The starting design is a 113-residue nanobody (VHH) that sits against its target mainly through CDR3, with some help from CDR1. The target is a peptidase propeptide and YPEB domain protein from Halieaceae, possibly a single domain of it.

Target sequence: MKLILRSMLLLTLTTPISVLMAHDDHGVISEDAAVQIANKTVKQMTFKDMGFQVGQLDSGWKSVSIENIDVVDSKDGFYVVSVTNKSAQEMVYLKIGMKGNVIEARGTNDF

Starting nanobody: QVQLQESGGGLVQPGGSLRLSCAASGTGASLDYMGWYRQAPGKERELVASIAIGRPITYAESVEGRFTISRDNVKNTLYLQMNSLKPEDTAMYYCRDFKWLSWGQGTQVTVSS

In silico complex, binder last:
Amino acid sequence: MKLILRSMLLLTLTTPISVLMAHDDHGVISEDAAVQIANKTVKQMTFKDMGFQVGQLDSGWKSVSIENIDVVDSKDGFYVVSVTNKSAQEMVYLKIGMKGNVIEARGTNDF
Amino acid sequence: QVQLQESGGGLVQPGGSLRLSCAASGTGASLDYMGWYRQAPGKERELVASIAIGRPITYAESVEGRFTISRDNVKNTLYLQMNSLKPEDTAMYYCRDFKWLSWGQGTQVTVSS
């Protein structure tokens, strides 16, 4: 009983608190937060103009699961986050600022 | 904003040939990673061919040996040479820029006797 409760609390604390810890790190979001932002952004790109140079994504991108989203680089001032659409065999790369602002989207990682 | 404009579609008999063109323009336009897709009525859009700097050209199995993708970096134009056309090749053909995730508006290819 106590061990199960501690494991559940540790799992919930590590998963949801990672966003809060990013806020405390000099305003730098965590990699987990960047993944969540990328997940939301890719889905928004299927139905609205986000102001990026890329066009609107096909509706099949709504079904991309979070395990296909990875931080692939951390550069001066931003993360590069990849989003893989396995069924379409396509990738989107998002440039996400350290404060969580999505700056740009491309189909290639040449940031 | 990258704009893509296809041309060269039309009506052709089985066994015939067509050459599609896709002119790329706008800020950041390049032919670094490009492809042709097609969509027949009532079907999902499918990749036909792709070309990327430093990677092998790929083709859908249904078109391999009959279709050839190429590019002219001086004219900033992507091509699809389609030979030995079949009724199954009837579709709207779209140019895709994978770097900027841009689509052209499409050009219709109809293969009918």
């Amino acid at each position: 009983m106590k061990l199960i409760l501690r494991s559940m609390l540790l799992l919930t604390l590590t998963t949801p608190i990672s966003v809060l810890m990013a806020h405390d790190d000099h305003g730098v979001i965590s990699e987990d937060a960047a993944v969540q932002i990328a997940n939301k952004t890719v889905k928004q790109m299927t139905f609205k103009d986000m102001g990026f140079q890329v066009g609107q994504l096909d509706s099949g991108w709504k079904s991309v699961s979070i395990e296909n989203i990875d931080v692939v680089d951390s550069k001066d001032g931003f993360y590069v986050v990849s989003v893989t659409n396995k069924s379409a065999q396509e990738m989107v790369y998002l440039k996400i600022g350290m404060k969580g602002n999505v700056i740009e989207a491309r189909g290639t990682n040449d940031f | 904003q990258v704009q893509l404009q296809e041309s060269g579609g039309g009506l052709v008999q089985p066994g015939g040939s067509l050459r599609l063109s896709c002119a790329a323009s706008g800020t950041g336009a390049s032919l670094d990673y490009m492809g042709w897709y097609r969509q027949a009525p009532g079907k999902e859009r499918e990749l036909v061919a792709s070309i990327a700097i430093g990677r092998p050209i790929t083709y859908a199995e249904s078109v391999e040996g009959r279709f050839t993708i190429s590019r002219d970096n001086v004219k900033n134009t992507l091509y699809l040479q389609m030979n030995s056309l079949k009724p199954e090749d009837t579709a709207m053909y779209y140019c895709r820029d994978f770097k900027w995730l841009s689509w052209g508006q499409g050009t219709q290819v109809t293969v009918s006797s």

All structures and effects on binding described here come from computation rather than experiment. Residues are numbered sequentially along each chain, not by an antibody scheme.

In CDR3, Arg96 and Lys99 form salt bridges with target Glu90 and Asp110, respectively, while Trp100 and Leu101 supply packing. In CDR1, Thr27 makes a backbone hydrogen bond to target Gln53, and Tyr33 rests on target Thr108. Each step mutates the parent, meaning the best design so far.

If we introduce Gly28→Asn, predicted binding holds steady. This CDR1 position only grazes target Gln53 with either residue, so the added amide apparently finds little to do. The parent keeps its glycine.

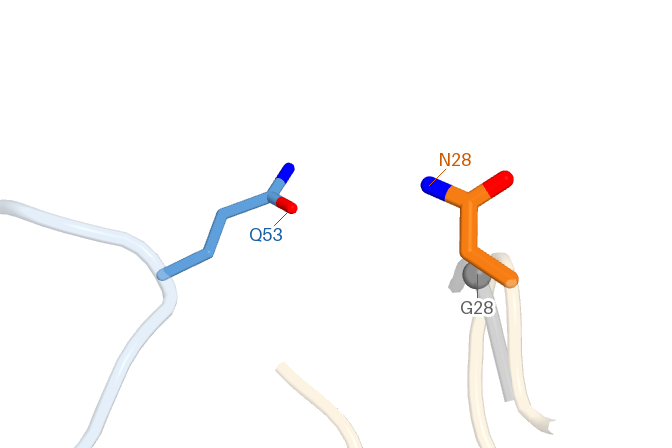
Gly28→Asn beside target Gln53, with the old side chain in gray, the new one in orange and the target in blue. Here and below, any dashes link polar atoms that lie close in one sampled model; some don't hold up in repeat predictions, and the text doesn't count them.

Trp100→Gln: a worse binder in the prediction. The parent's indole lies against target Gln53 and Arg106, whereas the variant cannot be placed reliably. A broad aromatic ring suits an arginine neighbor, and the smaller, flexible glutamine probably cannot replace that surface. Trp100 stays.

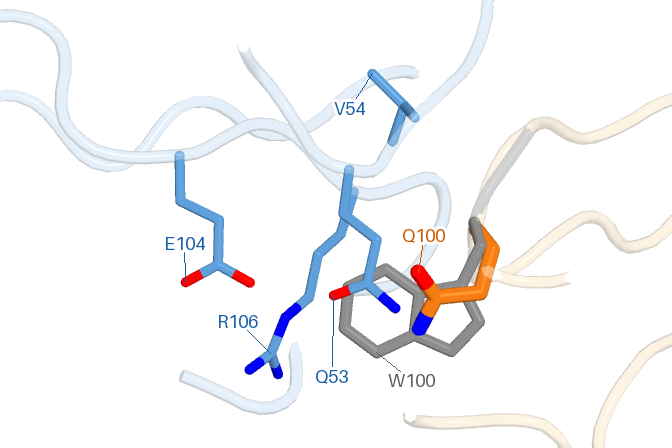
Trp100→Gln laid onto the parent's pose, with target Gln53, Val54, Glu104 and Arg106.

The model says Lys99→Glu greatly weakens the interface. Lys99 pairs with target Asp110 and shares a backbone hydrogen bond with target Gly107, though it also lies near the target's positive Arg106. Glutamate might seem to relieve that repulsion, but no dependable pose emerges and the mutation is dropped. Complementing Asp110 likely matters more.

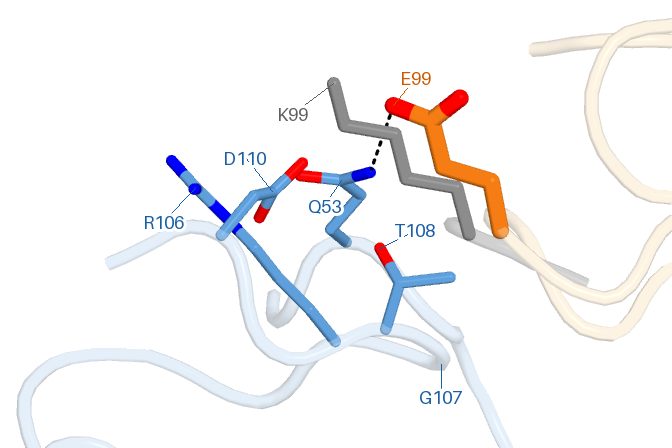
Lys99→Glu among target Arg106, Gly107, Thr108 and Asp110.

If we introduce Tyr33→Asn + Lys99→Asn, we see much looser computed binding. The pair removes both the ring on target Thr108 and the charge that meets target Asp110, leaving the nanobody's placement uncertain. Their shares of the loss cannot be separated, and neither is kept.

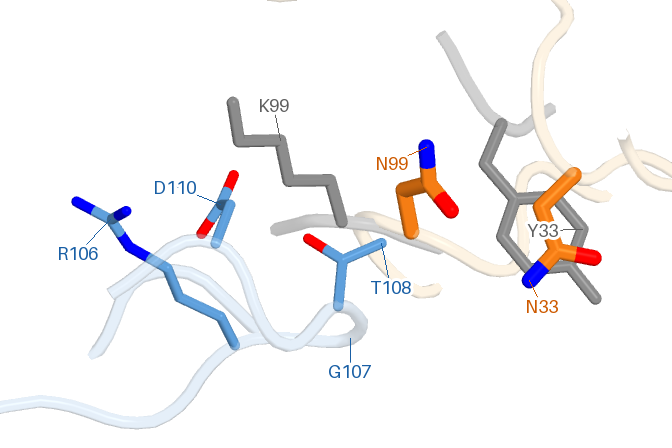
Tyr33→Asn + Lys99→Asn with target Arg106, Gly107, Thr108 and Asp110.

Arg96→Asn: a far worse predicted binder. Arginine reaches Glu90 on a target strand and forms a salt bridge. Asparagine is short and neutral, so it presumably cannot hold that anchor, and the variant has no well-defined pose. The parent stands.

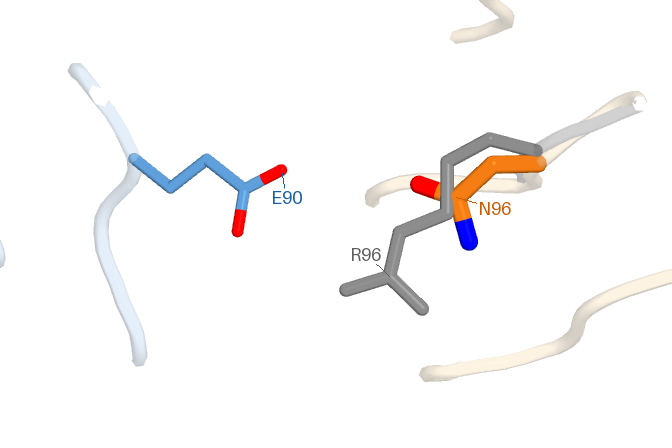
Arg96→Asn laid onto the parent's pose, with target Glu90.

According to the model, Gly28→Pro + Leu101→Gln sharply weakens the interface. Gly28 only brushes target Gln53, while Leu101 nestles against target Val54 and Gly107. The variant's contacts are unresolved. A polar amide may spoil the leucine's packing, proline may constrain CDR1, or both may happen. The pair is discarded.

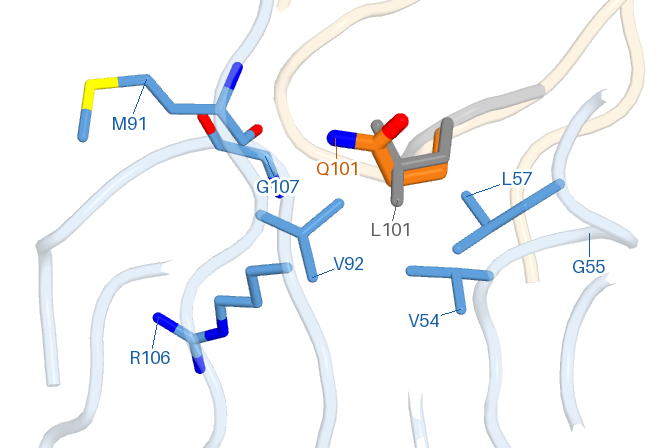
Leu101→Gln laid onto the parent's pose, with target Val54, Val92, Arg106 and Gly107.

If we introduce Tyr33→Phe, we can expect tighter binding. Both rings lie on Thr108 in a target loop, and only the hydroxyl is removed. The unchanged contact does not explain the gain, though the site may prefer a less polar ring. Phe33 enters the parent.

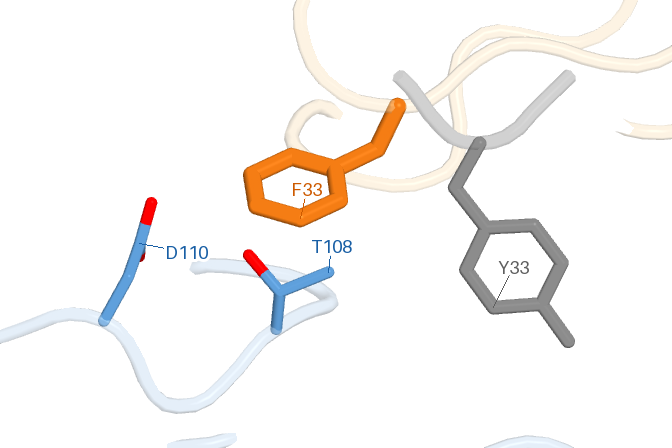
Tyr33→Phe next to target Thr108 and Asp110.

Phe98→Lys: essentially no change in predicted binding. Either side chain at this CDR3 position makes only glancing contact with target Gly107 and Thr108, which may be why such different chemistry is tolerated. The parent retains Phe98.

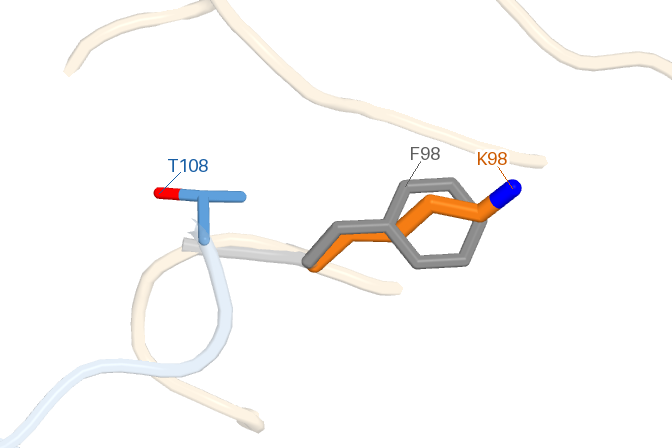
Phe98→Lys beside target Thr108.

The model says Arg96→Asn + Lys99→Ser severely weakens the interface. The mutations remove the positive partners of target Glu90 and Asp110, along with the lysine chain that in this parent leans on target Arg106. No trustworthy pose remains, and both are rejected. Because Arg96→Asn was already very damaging alone, this says little about serine.

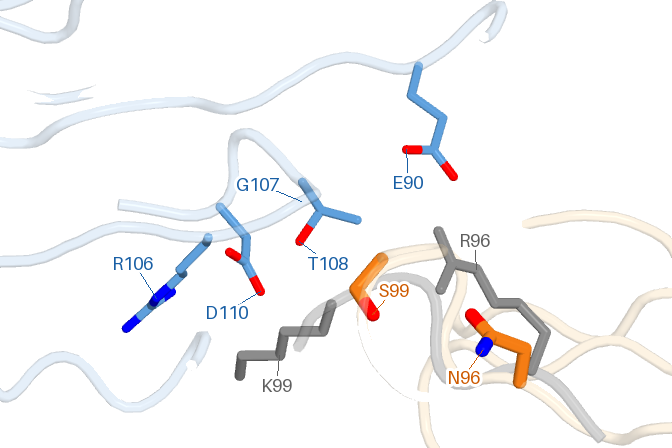
Arg96→Asn + Lys99→Ser laid onto the parent's pose, with target Glu90, Arg106 and Asp110.

If we introduce Lys99→Arg, modelled binding tightens. Arginine preserves the salt bridge to target Asp110, the backbone bond to target Gly107 and the packing against the like-charged target Arg106. With the same contacts before and after, the reason is uncertain, but the flat guanidinium group may meet the carboxylate with better geometry. Arg99 joins Phe33 in the parent.

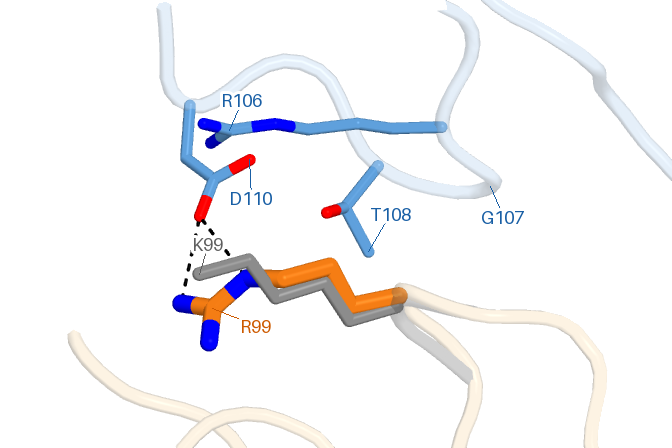
Lys99→Arg among target Arg106, Gly107, Thr108 and Asp110.

Arg99→Pro + Leu101→Ile: a much worse binder by computation. The variant finds no settled position on the target. Proline has no charge for target Asp110 and no backbone NH, so it could also disturb the pairing with target Gly107. That is a plausible cause, but isoleucine's different branching is not tested separately. Neither is carried forward.

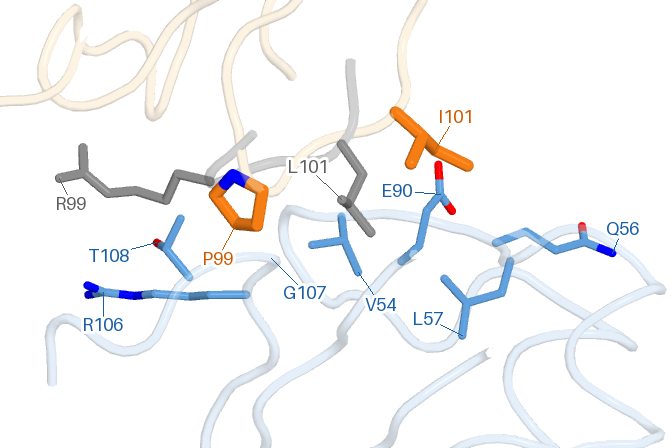
Arg99→Pro + Leu101→Ile laid onto the parent's pose, with target Val54, Arg106, Gly107 and Thr108.

In the model, Trp100→Leu greatly weakens the interface. The indole's packing on target Gln53 and Arg106 gives way to an uncertain pose. Since both polar glutamine and nonpolar leucine fall short, the site seems to need the ring's size and flatness more than hydrophobicity alone. Tryptophan is retained.

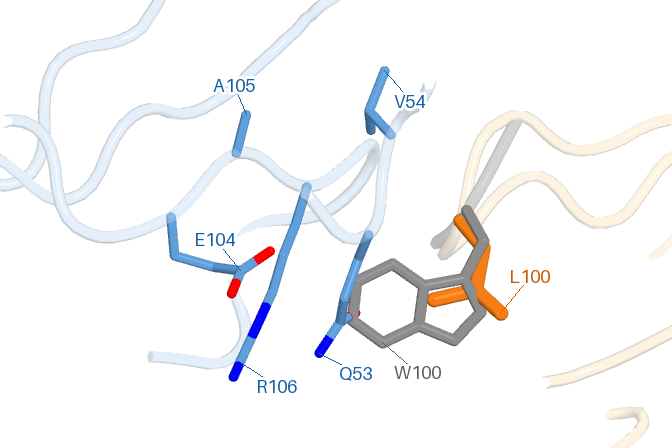
Trp100→Leu with target Gln53, Val54, Glu104, Ala105 and Arg106.

If we introduce Arg99→Tyr, the prediction is far looser binding. Tyrosine is large and can donate a hydrogen bond, but it cannot form arginine's salt bridge with target Asp110. The variant lacks a convincing pose and is set aside. Together with the lysine and glutamate results, this points to a need for positive charge here.

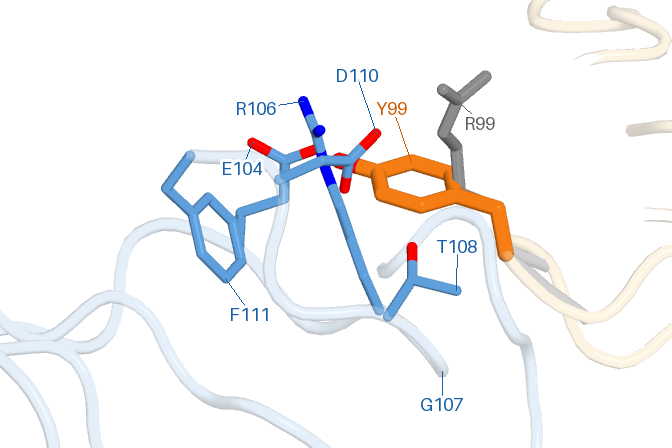
Arg99→Tyr laid onto the parent's pose, with target Arg106, Gly107, Thr108 and Asp110.

Arg96→Ser: a much poorer binder, as modelled. Like asparagine, serine lacks the length and charge to bridge to target Glu90, and the complex is again ill defined. A small polar residue appears to be no substitute, and Arg96 remains.

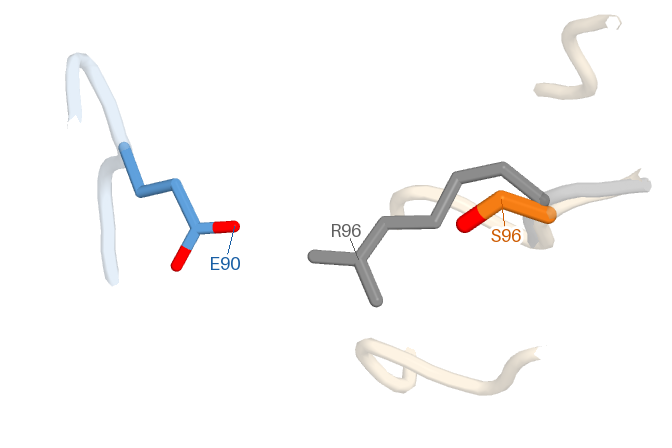
Arg96→Ser laid onto the parent's pose, with target Glu90.

The model says Ala52→Arg + Phe98→Lys strengthens the interface. In CDR2, Ala52 has no consistent target contact, while Arg52 just reaches target Thr108. Position 98 goes from a marginal touch to a backbone-to-backbone hydrogen bond with target Gly107.

The pose also shifts and brings in the nanobody's framework: Tyr37 gains a hydrogen bond to target Glu90, and Arg45 gains packing and a salt bridge with target Asp58. In exchange, Thr27 and Trp100 lose their contacts with target Gln53, and Leu101 leaves target Val54. The benefit may come from this new seating as a whole. Phe98→Lys alone was neutral in an earlier parent, but Ala52→Arg is not tested alone, so neither takes sole credit. Both are carried forward.

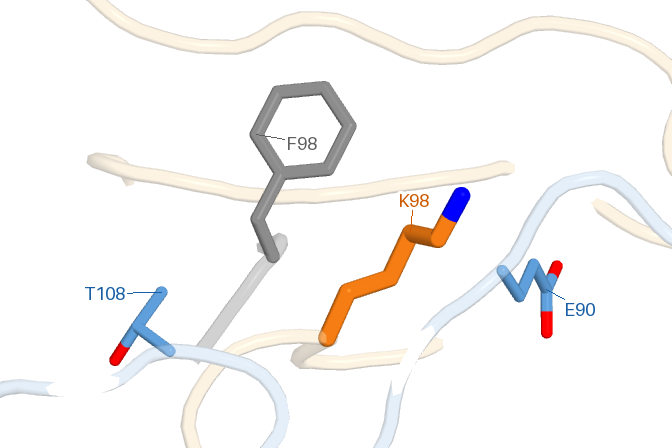
Phe98→Lys with target Glu90 and Thr108.

If we introduce Arg52→Thr, computed binding loosens. Arginine's light touch on target Thr108 disappears, and threonine makes no lasting contact. This suggests that Arg52 contributes in this parent, although so faint a contact hardly explains how. Arg52 is kept.

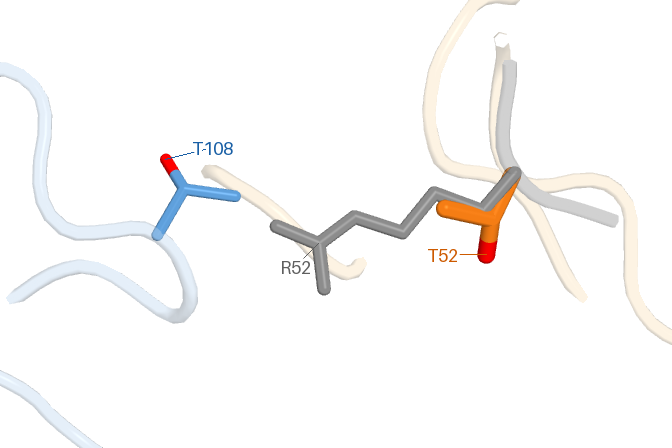
Arg52→Thr near target Thr108.

The best design overall carries Tyr33→Phe + Ala52→Arg + Phe98→Lys + Lys99→Arg. It is predicted to bind far better than the starting nanobody, and its interface is modelled with confidence.

Final nanobody: QVQLQESGGGLVQPGGSLRLSCAASGTGASLDFMGWYRQAPGKERELVASIRIGRPITYAESVEGRFTISRDNVKNTLYLQMNSLKPEDTAMYYCRDKRWLSWGQGTQVTVSS

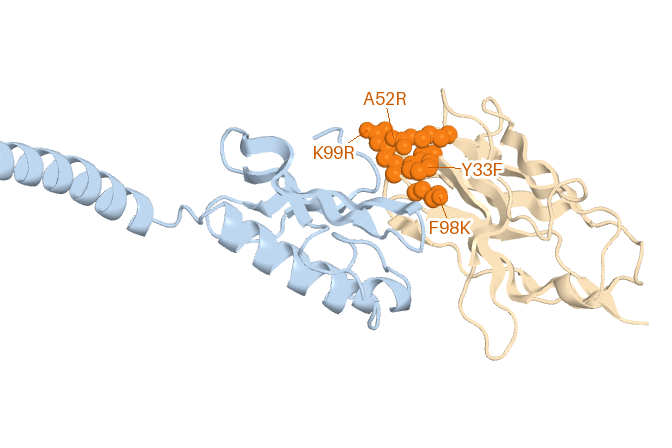
The whole final complex, with the target in pale blue, the nanobody in pale orange and the side chains that differ from the start as orange spheres.

Against this target, the predictions favor long, positive side chains at binder positions 96 and 99, facing target Glu90 and Asp110. Arginine is the best residue tried at both, even with target Arg106 close to position 99. The backbones of binder Lys98 and Arg99 pair with target Gly107. Around these anchors, the favored design places the large aromatic Trp100 on target Arg106 and has phenylalanine rather than tyrosine at position 33, on target Thr108. Its nonpolar Leu101 lies against target Val92, Ala105, Arg106 and Gly107, although that leucine is never mutated alone.

The predictions also favor Arg52 together with Lys98, in a pose where framework Tyr37, Arg45 and Trp103 meet target Glu90, Asp58 and Gln56, respectively. They argue against short neutral residues at binder position 96, an acidic or uncharged residue at 99, a smaller nonaromatic side chain at 100, and threonine in place of Arg52.